# A nanobody against a Nostocaceae histidine kinase

The target is a histidine kinase from Nostocaceae, possibly a single domain of it.

Target sequence: MGSSHIDLILDKLTALGQEIRNKLSNIRDLTEKMAVTPILQKGLDIGIKTTLEELVNSGKLTLQVITEIQPLQEPQFNSIWIEHREEIYRFFREALNNVIQHAQPPHGTATQVFVSLEQQGDKCTLVIANDGAILASTYRPKKGGYGTKIMDTIANELLDGVWEISVLPNGEVRVTLSWHLPN

Starting nanobody, numbered sequentially along the chain: QVQLQESGGGLVQAGGSLRLSCAASGRTFSTDYMGWFRQAPGKEREFVATISWSLGSTYYTDSVKGRFTISRDNAKNTVYLQMNSLKPDDTAVYYCAASNIIPNEPIREAPVNYWGQGTQVTVSS

Nothing here is measured: all structures and all effects on binding are computed predictions.

## CDR2 and CDR3 along the helix and strand

The first candidate is L55N+N100Q+I101V. In the binder's CDR2, L55 rests on target helix residues E53 and E54. In CDR3, N100 hydrogen-bonds to the target's T67 backbone and to E68, and I101 lies against target Q64. The mutant is predicted to underperform the starting design, which stays. N55 only grazes the helix, and Q100 holds on to T67 but loses E68, while V101 keeps its contact. Either loss could contribute.

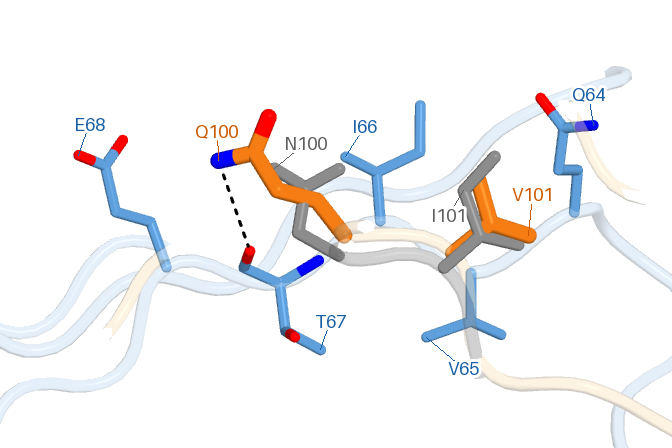
N100Q and I101V beside target Q64 to E68, with old side chains gray, new ones orange and target residues blue. The close-ups each come from a single predicted structure, whose polar contacts are dashed; the discussion ignores those that don't recur across predictions.

Next comes S54I+P103L+P111Q. Binder S54 touches target K49 and hydrogen-bonds to T50, while the prolines brush target V56 and Q64, respectively. Binding is predicted to be favoured, and this becomes the best design so far. I54 packs against K49 and T50, L103 settles on target Q64, and Q111 stays peripheral. The new nonpolar packing plausibly outweighs the lost hydrogen bond and the loss of binder W53's contacts, though no mutation is isolated.

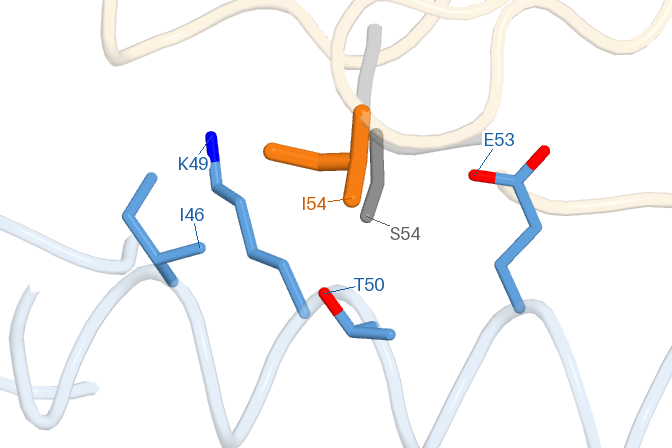
S54I with target I46, K49, T50 and E53.

## CDR1 and CDR2 around target K49 and E53

F29Y+Y33G+N100K changes binder F29, which lies on target Q70 and P71; Y33, which skims target E53; and N100, bonded to the target's T67 backbone. Introduce these and the prediction is a large decline in binding. Y29 preserves the ring's contacts and G33 makes no lasting ones. K100 gains a salt bridge to target E68 but gives up a hydrogen bond to T67. That may be a poor trade, or glycine may loosen CDR1.

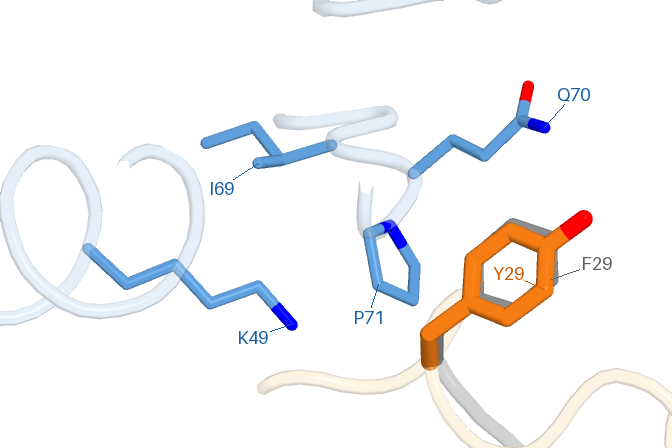
F29Y with target K49, I69, Q70 and P71.

In D32N+L55H, the binder's aspartate starts out salt-bridged to target K49 and hydrogen-bonded to T67, and its leucine rests on target E53. This binder is expected to bind less well than the best design so far. H55 adds contacts with target E53 and E54, but neutral N32 reduces the salt bridge to a hydrogen bond. The missing charge is a likely cost, along with hydrogen bonds lost at binder S52, S57 and N100.

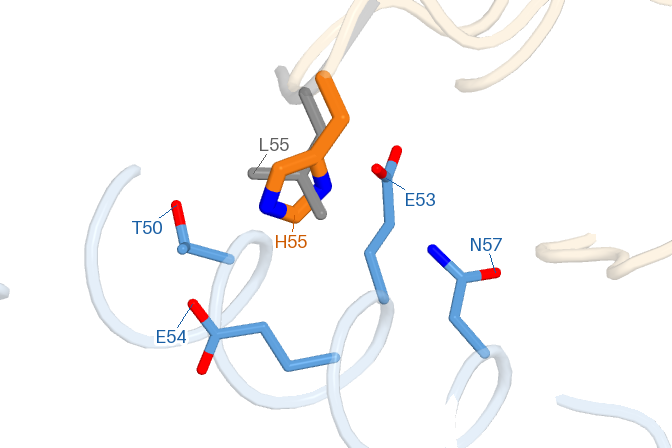
L55H with target T50, E53, E54 and N57.

## The helix face and the strand edge

S52K+N100M replaces binder S52, hydrogen-bonded to target E53, and N100 at the edge of the target strand. The modelled interaction is strongly disfavoured. No reliable pose emerges, so the explanation is tentative: lysine may be too long for its spot, and methionine cannot reproduce the hydrogen bonding of an amide.

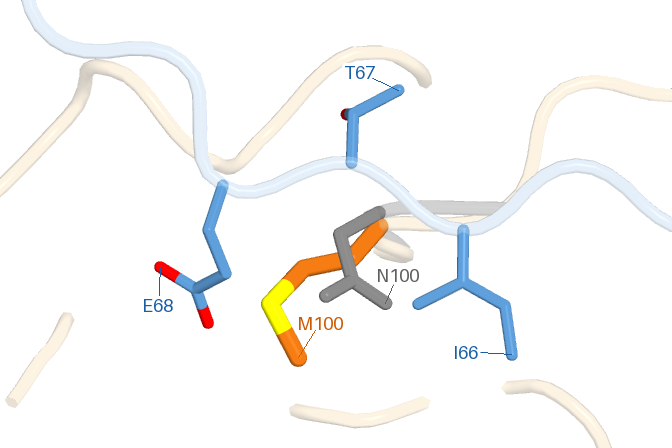
N100M with target I66, T67 and E68.

The next candidate is F29V+S30V+I54R. Binder F29 covers target Q70 and P71, S30 brushes target E68, and I54 lies on target K49 and T50. Predicted binding drops steeply, and the binder cannot be placed with confidence. Valine may be too small to stand in for the ring, and arginine would bring a positive charge close to K49.

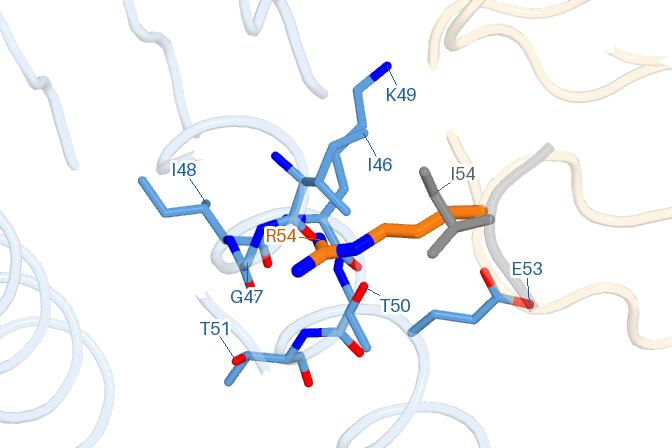
I54R, laid onto the earlier design's pose, with target I46 to T51 and E53.

I54L+L55S+N100R alters the two CDR2 residues on the target helix, at K49, T50 and E53, and the asparagine bonded to target T67. The resulting binder is predicted to fall far short of the best design so far. L54 packs much as isoleucine does, and S55 hydrogen-bonds to E53. Like lysine, R100 reaches target E68 while losing a hydrogen bond to the T67 backbone, which suggests that this salt bridge is no substitute for asparagine's fit.

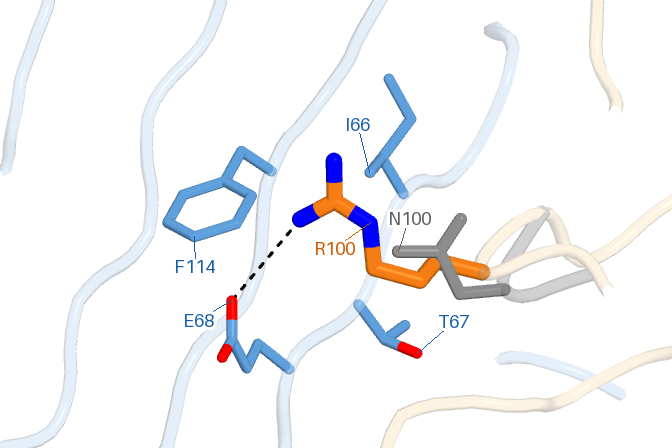
N100R with target I66, T67, E68 and F114.

S30G+I54K+N104H touches all three binder loops: S30 near target E68, I54 on target K49 and T50, and N104 on target V56. Under this variant, computed binding is heavily disfavoured, with no dependable pose. A positive charge again sits at position 54, where repulsion from K49 is plausible, but the other mutations may share the blame.

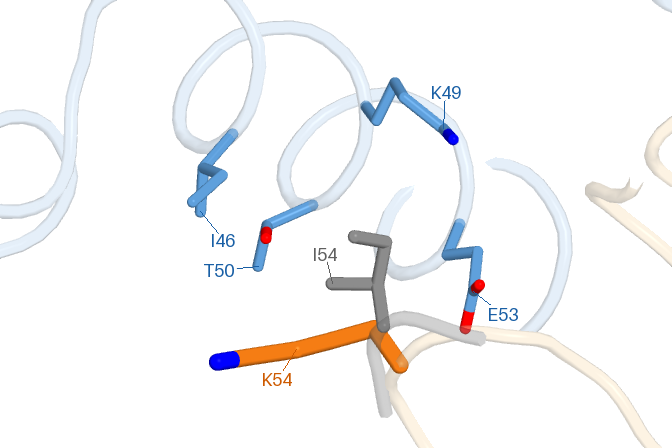
I54K with target I46, K49, T50 and E53.

## CDR1 and the far end of CDR3

F29L+D32S+Q111E replaces the binder's ring on target Q70 and P71, its charged partner for target K49, and a glutamine just reaching target Q64. Make these mutations and a large decline in binding is expected. L29 no longer packs on the target loop, and S32 keeps the bond to target T67 without the salt bridge. A new hydrogen bond from E111 to Q64 apparently cannot make up for this.

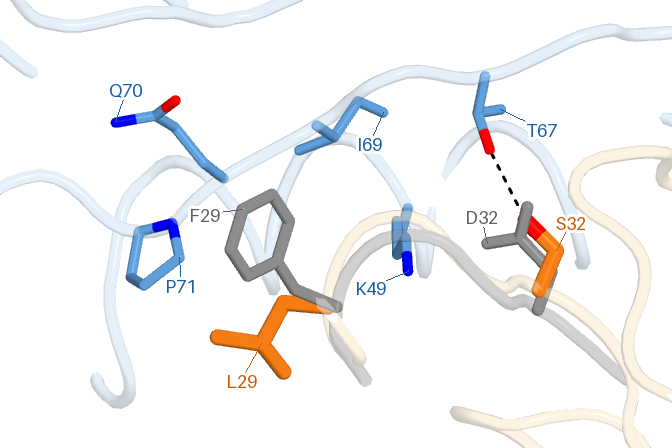
F29L and D32S with target K49, T67, I69, Q70 and P71.

In T31I+Y33R+I107L, binder T31 and Y33 only brush target K49 and E53, respectively, and I107 has no persistent contact. This candidate is predicted to outbind the best design so far and takes its place. None of the new side chains engages the target firmly. Binder L55 regains a backbone hydrogen bond to E53 while S57 loses its bond there, so the contacts do not explain the gain.

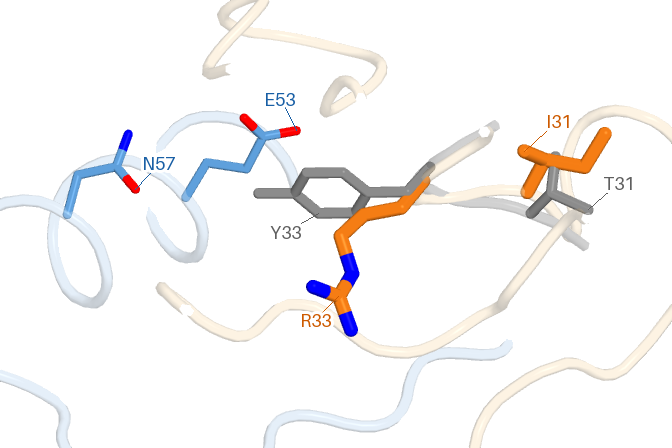
T31I and Y33R with target E53 and N57.

F29K+N100H+N104R changes the binder residues lying at target Q70 and P71, at T67 and E68, and at V56, in that order. The interaction is predicted to be strongly disfavoured. K29 and H100 retain only their backbone hydrogen bonds, while R104 extends its packing to target N57. The lost ring packing and the lost hydrogen bonds of asparagine 100 probably dominate.

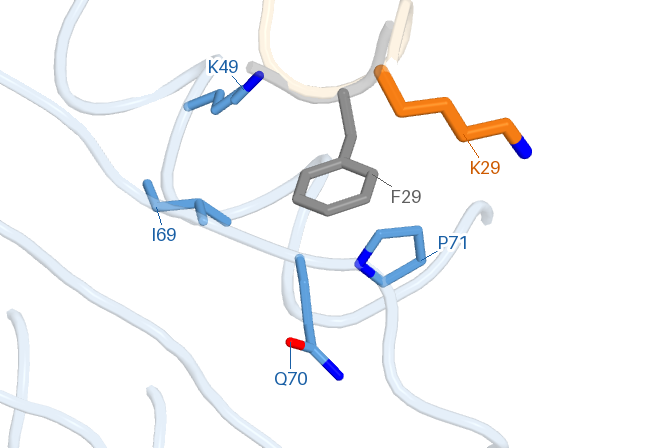
F29K with target K49, I69, Q70 and P71.

## CDR2 at target N57, and the flanking loops

S52A+S57Q replaces binder serines that hydrogen-bond to target E53 and N57, respectively. Introduce the pair and predicted binding improves, so both are carried forward. A52 and Q57 make only glancing contact, while binder I102 now also packs on target L52. The serines' bonds appear dispensable, perhaps because water serves those polar groups equally well, and CDR3 may seat more snugly without them.

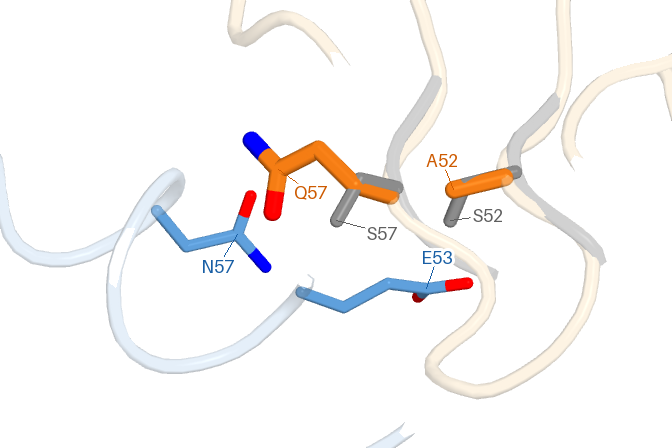
S57Q and S52A with target E53 and N57.

F29T+D32Q+N100D revisits the binder's ring on target Q70 and P71, its salt bridge to target K49, and its bonds to target T67. This binder is expected to underperform the best design so far by a wide margin. T29 packs only on P71, Q32 loses the salt bridge, and D100 keeps just the backbone pairing. Aspartate has asparagine's shape but cannot donate a side-chain hydrogen bond, and it may also be repelled by nearby target E68.

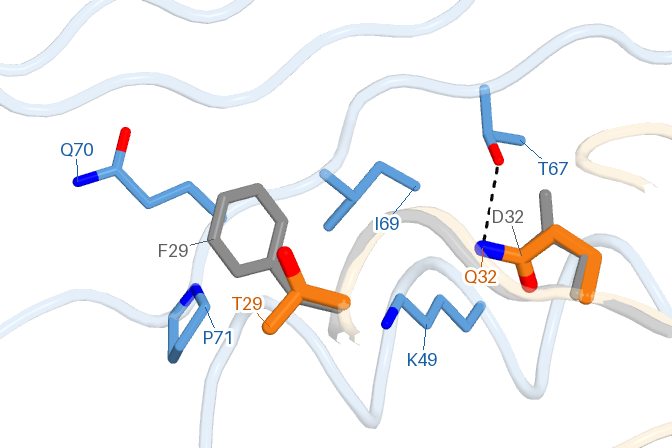
F29T and D32Q with target K49, T67, I69, Q70 and P71.

## CDR3 between helix and strand

N100I+I101L+I102V rewrites the binder segment running along the target strand. N100 bonds to target T67 and I101 lies on Q64. I102 pairs its backbone with target V65 and nestles among L52, E53, V56, V65 and T67. Modelled binding is strongly disfavoured, and no convincing pose is found. Removing the amide while shortening the side chain between helix and strand could unseat the loop.

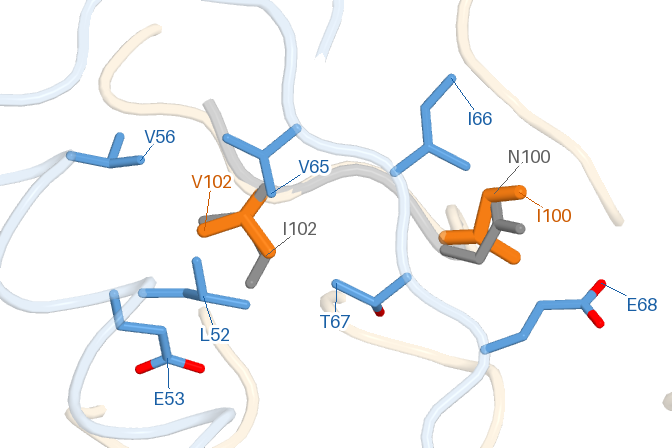
I102V and N100I with target L52, E53, V56 and V65 to E68.

In L55G+I101H+L103V, binder L55 begins on target E53 and E54, I101 on target Q64, and L103 in loose contact around target V56 and Q64. The prediction is no real shift in binding, and the best design so far is kept. G55 leaves the target, H101 moves onto target I66, and V103 remains marginal. Binder R33 forms a salt bridge to E53 and I54 reaches target I46, which may offset the lost packing.

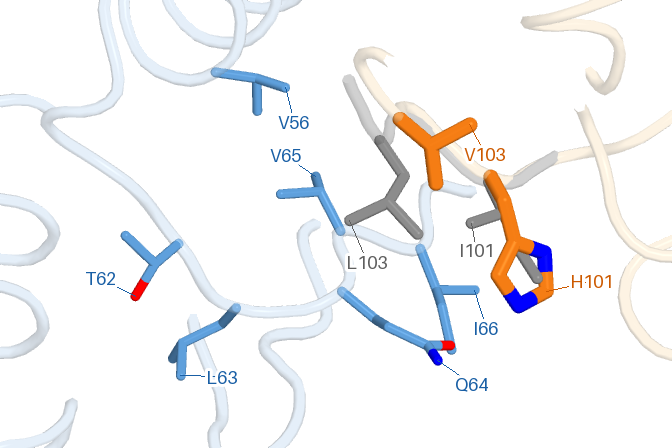
I101H and L103V with target V56 and T62 to I66.

F29S+A52N+L103F exchanges the binder's ring on target Q70 and P71, an alanine skimming target E53, and a leucine lightly touching target V56 and T62 to Q64. The mutant is predicted to bind far less well than the best design so far. N52 and R33 both engage E53, but binder I54 and L55 lose their backbone bonds to it, and F103 adds little. S29 abandons the loop packing, a likely part of the cost.

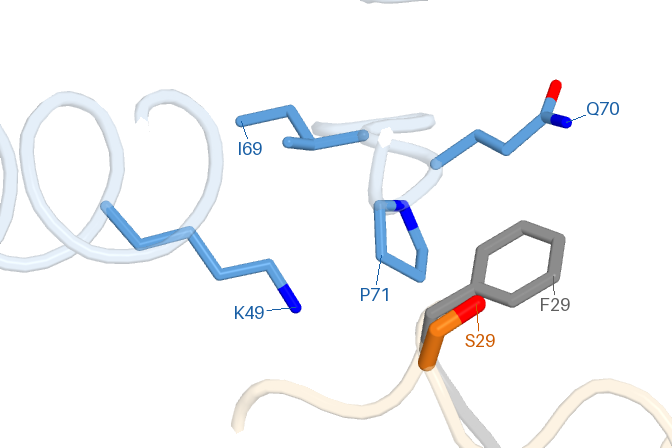
F29S with target K49, I69, Q70 and P71.

## The whole interface

The best design overall carries T31I+Y33R+S52A+S54I+S57Q+P103L+I107L+P111Q. It has a confidently modelled interface and is predicted to bind far better than the start.

Final sequence: QVQLQESGGGLVQAGGSLRLSCAASGRTFSIDRMGWFRQAPGKEREFVATIAWILGQTYYTDSVKGRFTISRDNAKNTVYLQMNSLKPDDTAVYYCAASNIILNEPLREAQVNYWGQGTQVTVSS

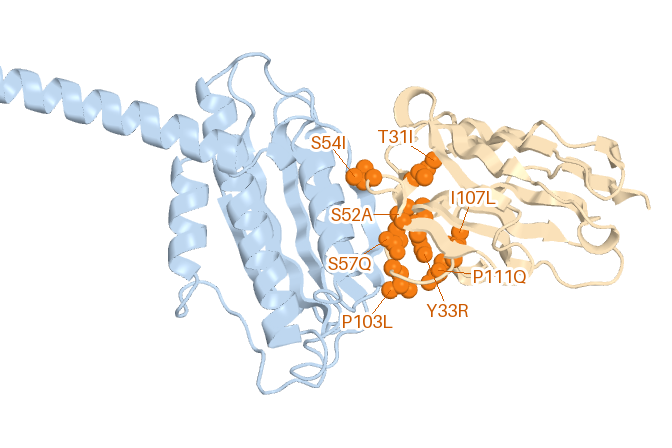
The final complex, with the target pale blue, the binder pale orange and side chains that differ from the start as orange spheres.

The predictions favour a binder that spans the target's helix and neighbouring strand, though mutations always came in groups and individual preferences are inferred. Along the strand, CDR3 pairs its backbone with target V65 and T67. Binder position 100 favours asparagine, a short amide able to bond to the T67 backbone, and every candidate replacing it fares worse. I102 supplies nonpolar bulk between helix and strand, although only one candidate probes it.

In CDR1, the predictions favour phenylalanine at 29, lying on target Q70 and P71, and aspartate at 32, joining target K49 and T67. In CDR2, they favour isoleucine at 54 against the target helix, with a small residue at 52. Binder positions 55, 101 and 103 appear more tolerant.

The changes to avoid are removing the ring at 29, neutralizing 32, placing positive charge at 54, and trading N100 for a salt bridge to target E68. Extra polar contacts with target E53 are no reliable route to better predicted binding.